The target was a Rieske (2Fe-2S) protein from Pseudonocardia.

Target sequence: MTEPTRTVTPIFDPVTGPLVPVTAAGRDWVIVVEHAAAVDRWCPHQDADMARGSVAGRALKCPLHGFLFDTRSGRGMNCRFSTETRPAALVDGRWHVDGVPAEIAS

Starting minibinder: GLALFMAILLSFMQQDGYEEPPSREDLERWARENLARFQRAYNRWDREDSDEAWDAFRAEARELYEEFLEFLRRRRQ

The predicted pose of the binder on its target:
Amino acid sequence: MTEPTRTVTPIFDPVTGPLVPVTAAGRDWVIVVEHAAAVDRWCPHQDADMARGSVAGRALKCPLHGFLFDTRSGRGMNCRFSTETRPAALVDGRWHVDGVPAEIAS
Amino acid sequence: GLALFMAILLSFMQQDGYEEPPSREDLERWARENLARFQRAYNRWDREDSDEAWDAFRAEARELYEEFLEFLRRRRQ
Repeated sequence: MTEPTRTVTPIFDPVTGPLVPVTAAGRDWVIVVEHAAAVDRWCPHQDADMARGSVAGRALKCPLHGFLFDTRSGRGMNCRFSTETRPAALVDGRWHVDGVPAEIAS
Repeated sequence: GLALFMAILLSFMQQDGYEEPPSREDLERWARENLARFQRAYNRWDREDSDEAWDAFRAEARELYEEFLEFLRRRRQ
């Protein structure tokens, strides 16, 4: 695979989303930019990468089996699973998960 | 809203192994006609924030999905 060459910058802007994978407080999160929420990056069913999912209304959809999790509560809308969520905020150009500065992940 | 309801219906179909999505026209029309039921269940869950309301929402969403499948089946006639 050949890297794109907007000076080796990723195709999407990792600060502006729509989904930004980060680490904060020793955990892997996905920032759902539209909701200002961090959702556990790894789907509780089979650890699918939620950063490859999609946003639908107030939910983040798992790419593997289509489980939808409300980004406020973490509750499954079409499954009995729940995931962890936290509020997120962009502070001085850097995401924070529940007040903890986050590092962009890959 | 409508986008979330449509996404839930499609996600149930994905979980049930349907290989072809329904037409966008059928999905959107049916979802609009049934949106009030979906939205009432979702709003009750959002307001009450309890395991019982969560269970009731999931049950209503599943029931709406099964009605949607019946709608699709009748259109195949």

All structures and effects on binding described here were computed, and none has been tested by experiment.

The first candidate, Q14L+R58Y, came out behind the starting design in the prediction. In the binder's first helix, Q14 had hydrogen-bonded to target K61 and the backbone of L64 while resting against H65. The binder's R58, in the third helix, had lain against target M77. The candidate could not be placed reliably on the target, so its new contacts were unknown. A leucine side chain cannot form hydrogen bonds, which may have mattered, but the tyrosine could also have been responsible.

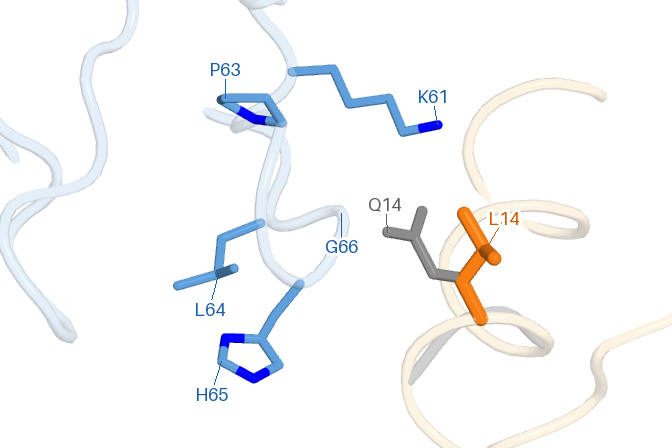
Q14L near target K61, L64 and H65, overlaid on the earlier pose, with the old side chain in gray, the new one in orange and target residues in blue. Dashes in these pictures mark polar contacts in a single prediction; the text counts only contacts that most of the models share.

F12R+Q15E was expected to hurt binding. Both positions lay in the first helix, where F12 had rested on target N78 and Q15 on target F67. No dependable pose emerged. Each change put a charge where a neutral side chain had met a neutral partner, and the cost of shedding water from those charges was one possible explanation.

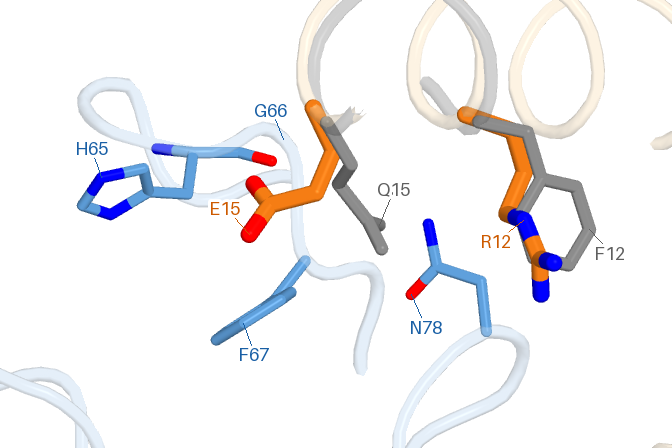
F12R and Q15E beside target F67 and N78, overlaid on the earlier pose.

With A7I+Q14H, the prediction put the candidate behind the starting design. A7, in the binder's first helix, had only grazed target A56 and L68, and the model gave no trustworthy pose to show whether isoleucine filled that space or crowded it. Histidine can form hydrogen bonds, but its rigid ring may not have reached target K61 and L64 as glutamine did.

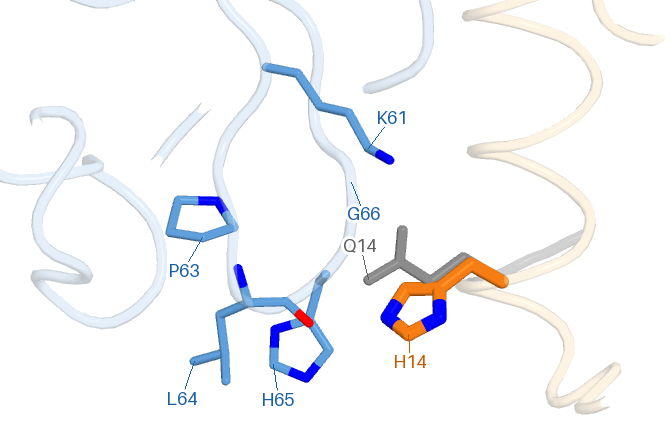
Q14H near target K61, L64 and H65, overlaid on the earlier pose.

L4M+Y42F came out far ahead in the prediction and became the parent sequence, the design on which further changes were made. Near the start of the first helix, L4 had touched target M77, and the longer, more flexible methionine reached A59 as well. In the second helix, F42 still lay against target R58 and M77, but gave up the tyrosine's hydrogen bonds to target R58 and D70. Binder S11 also lost its packing against target G66. Better nonpolar coverage may have outweighed those losses, although the benefit could not be assigned to either change.

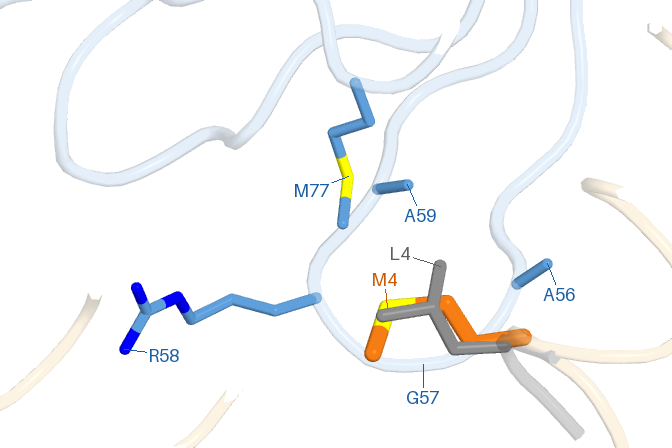
L4M with target A56, R58, A59 and M77.

F12M+D46S was expected to hurt badly. D46, in the binder's second helix, had formed salt bridges with target R58 and R72, while F12 had covered target N78. The candidate's position on the target was uncertain. Serine lacks the charge that suited those arginines and methionine lacks a flat aromatic face, so either loss could have contributed.

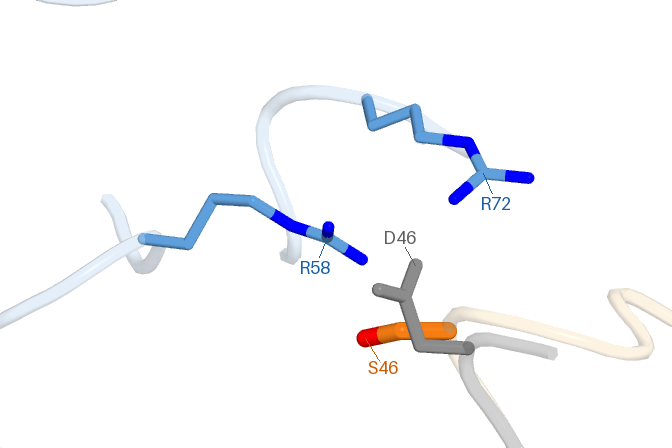
D46S beside target R58 and R72, overlaid on the earlier pose.

Q14Y on its own fell far behind the parent sequence in the prediction. The glutamine had been hydrogen-bonded to the backbone of target L64, and with tyrosine there the model found no convincing pose. Together with the leucine and histidine candidates, this suggested that the site suited a slender, flexible amide, though only here was the position changed alone.

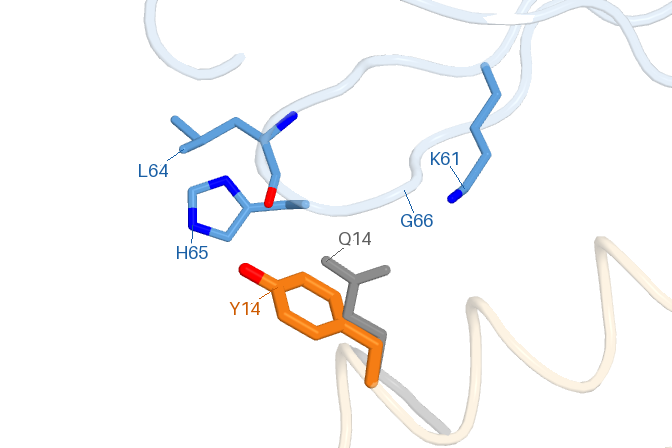
Q14Y near target K61, L64 and H65, overlaid on the earlier pose.

A large loss of binding was predicted for D46N. The aspartate's salt bridges to target R58 and R72 gave way to a hydrogen bond with R72, and elsewhere the binder's own R58 came off target M77. Asparagine is almost the same size and shape as aspartate, so the result pointed to the negative charge as the important feature. That reading also fitted the earlier candidate carrying serine here.

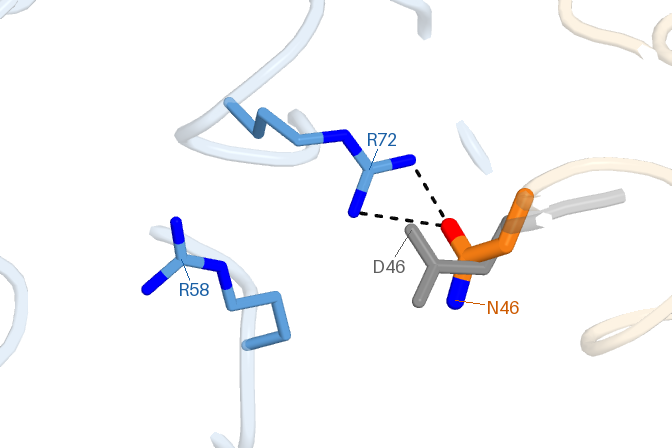
D46N with target R58 and R72.

D49E+W54Y was expected to help, and both changes passed into the parent sequence. In the loop between the second and third helices, D49 had made no lasting contact, whereas the longer glutamate reached a salt bridge with target R72. In the third helix, W54 had lain against target R75 and R80 and hydrogen-bonded to the backbone of G76. Tyrosine let go of R80, kept the other contacts and added a hydrogen bond to the backbone of C79. Binder R58 also settled against target C79 and bonded to its backbone. The added charge pair and the closer fit to this target loop were both plausible sources of the gain.

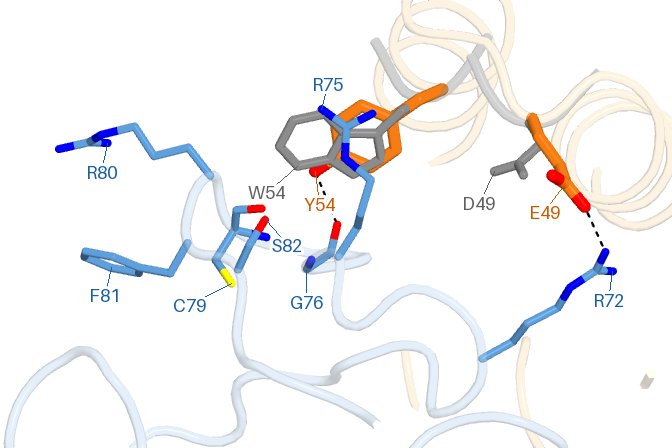
D49E and W54Y with target R72, R75, G76, C79 and R80.

The prediction placed W45E far behind the parent sequence. From the second helix, the tryptophan had spread across target D70, R75 and M77. No reliable pose remained with glutamate. Although an acid might have paired with R75, it probably could not replace the broad ring surface, and it may have been repelled by D70.

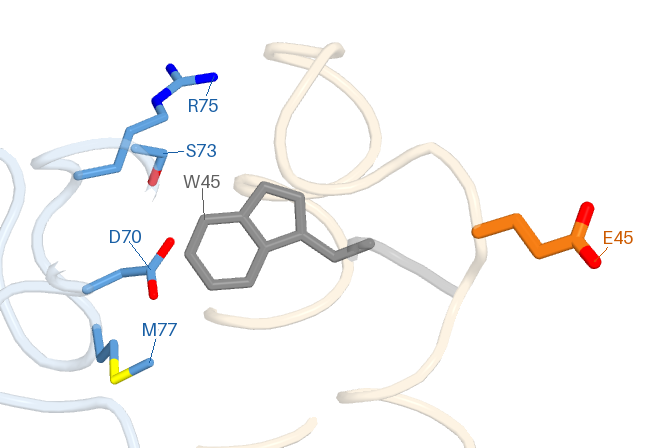
W45E near target D70, R75 and M77, overlaid on the earlier pose.

Y54A+F57D was likewise expected to hurt a great deal. These changes took both aromatic rings from the third helix's contacts with the target loop, where Y54 had engaged R75 and the backbone of G76 and C79, and F57 had pressed on M77. The model could not settle the candidate on the target. Alanine offered little surface and no side-chain hydrogen bonds, and aspartate was a poor chemical match for methionine, but their effects were not separated.

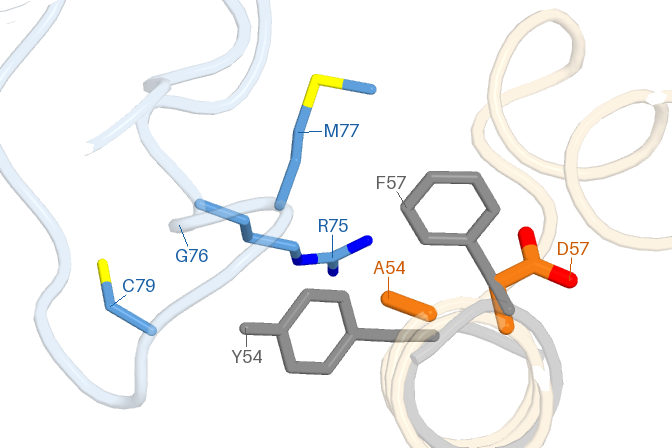
Y54A and F57D with target R75, G76, M77 and C79.

The binder change R58L came out about level in the prediction, and the parent sequence kept its arginine. That arginine had touched target M77 and C79 and hydrogen-bonded to the C79 backbone. Leucine held on to M77 and met target R80 in place of C79. The hydrogen bond therefore seemed dispensable, at least when an aliphatic side chain still covered the loop.

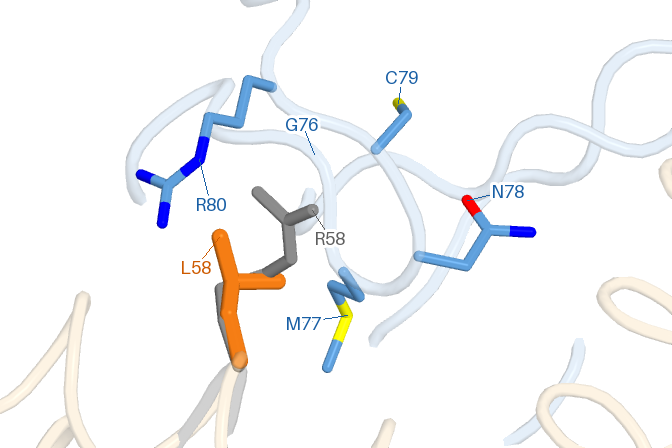
Binder R58L with target M77, C79 and R80.

D51E+Y54D finished far behind in the prediction. At the start of the third helix, D51 had formed a salt bridge with target R75, which E51 hardly reached. D54 lost the tyrosine's backbone hydrogen bonds. It instead paired with target R58 and R75 and touched M77, but sat close to the like charge of target D70. The whole binder shifted, so that its I8 met target N78 and its S11 met H65 and F67, while its M4 left target R58, A59 and M77. The new salt bridges apparently did not make up for the disturbed fit.

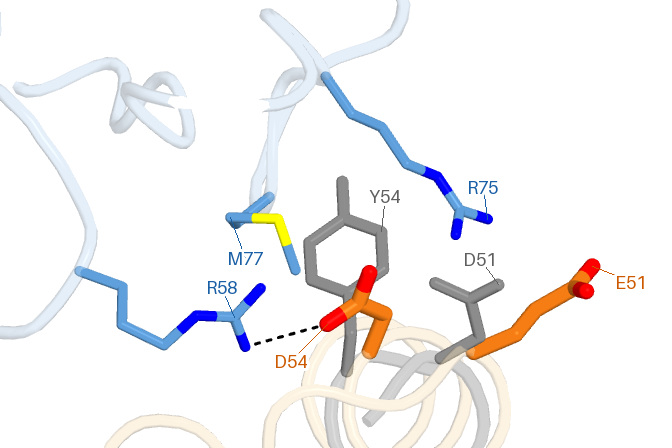
D51E and Y54D with target R58, R75 and M77, with the old binder overlaid on the new pose.

For F12Q+F42Y, the expected effect was strongly harmful. Glutamine at binder position 12 only brushed target N78, which phenylalanine had covered. The restored Y42 stayed on target M77 and traded packing against target R58 for a hydrogen bond to it, while binder M4 lost contact with target R58 and A59. This was consistent with a preference for phenylalanine at both positions, without showing which mattered more.

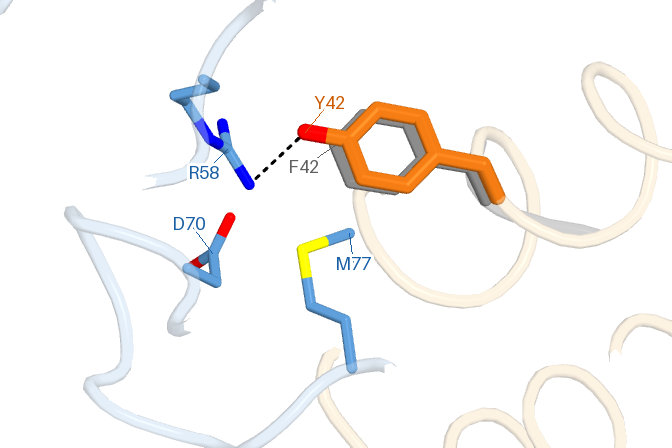
F42Y with target R58, D70 and M77.

I8L came out ahead in the prediction and was carried into the parent sequence. In the first helix, isoleucine had sat on target L68 and M77, and leucine kept those contacts while extending to N78. Binder S11 gained contact with target L68, though binder F42 lost its contact with M77. The two side chains are the same size, so the gain probably came from shape. Leucine branches farther from the backbone and also tends to suit helices better.

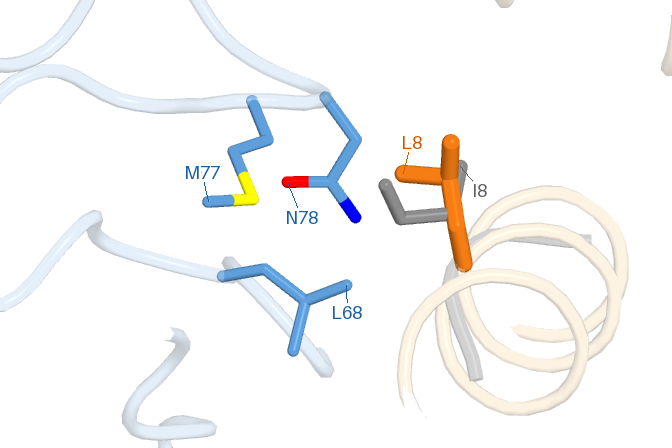
I8L with target L68, M77 and N78.

F12Y+W45F was expected to hurt considerably. Binder Y12 still lay on target N78, and F45 kept target D70 and R75 but no longer reached M77. Binder F42 regained M77 and binder Y54 packed against target G76. However, the binder's L8 left target N78, its R58 left M77, and its D55 lost a salt bridge with target R80. The smaller ring at 45 and the added hydroxyl at 12 might each have loosened the fit.

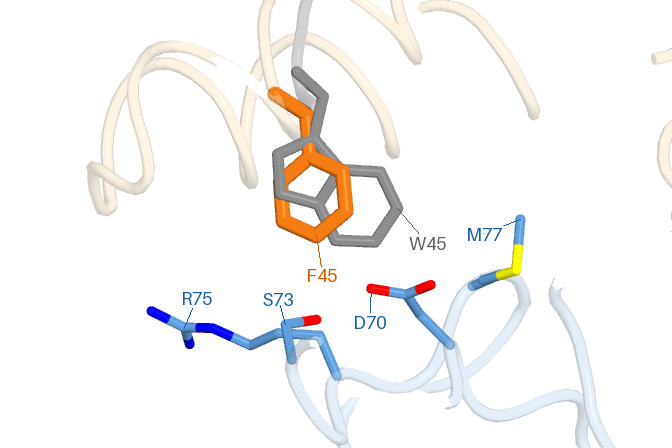
W45F with target D70, R75 and M77.

W45F alone also came out behind the parent sequence in the prediction, though less severely. Phenylalanine again held target D70 and R75 without reaching M77, binder F42 again picked up M77, and the salt bridge from binder D55 to target R80 was lost. The full span of tryptophan thus appeared useful. The comparison also suggested that F12Y had added to the previous candidate's loss, although the contact with N78 gave no clear reason why.

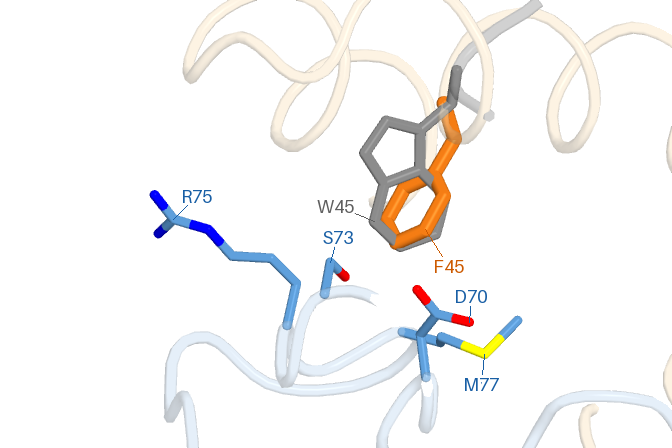
The single change W45F beside target D70, R75 and M77.

The best design carried L4M+I8L+Y42F+D49E+W54Y. It came out far ahead of the starting design in the prediction, with a confidently modeled interface.

Final sequence: GLAMFMALLLSFMQQDGYEEPPSREDLERWARENLARFQRAFNRWDREESDEAYDAFRAEARELYEEFLEFLRRRRQ

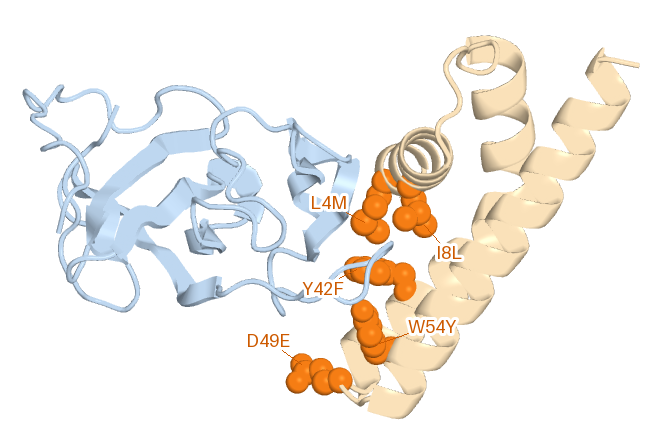
The final complex, with the target in pale blue, the binder in pale orange and the side chains that differ from the start as orange spheres.

Overall, the predictions favored a binder that surrounded target M77 and its neighbors with nonpolar surface. On the binder, this meant flexible methionine at 4, leucine at 8, tryptophan at 45 and phenylalanine at 57, with either arginine or leucine at 58. Phenylalanine at 12 covered target N78, and phenylalanine at 42 lay against target R58. Around this patch, the target's arginines were met by acids, with binder D46 pairing with R58 and R72, E49 with R72, D51 with R75 and D55 with R80. The binder's S11, Q14, Q15 and Y54 supplied hydrogen bonds to the target backbone.

The clearest things to avoid, each predicted to hurt as a single change, were neutralizing binder D46, replacing W45 with an acid or a smaller ring, and putting a bulky tyrosine at 14. Evidence from paired changes also argued against replacing F12 or exchanging the rings at 54 and 57 for small or acidic side chains. Even beside so many target arginines, the predictions favored keeping those aromatic contacts and placing the acids around them.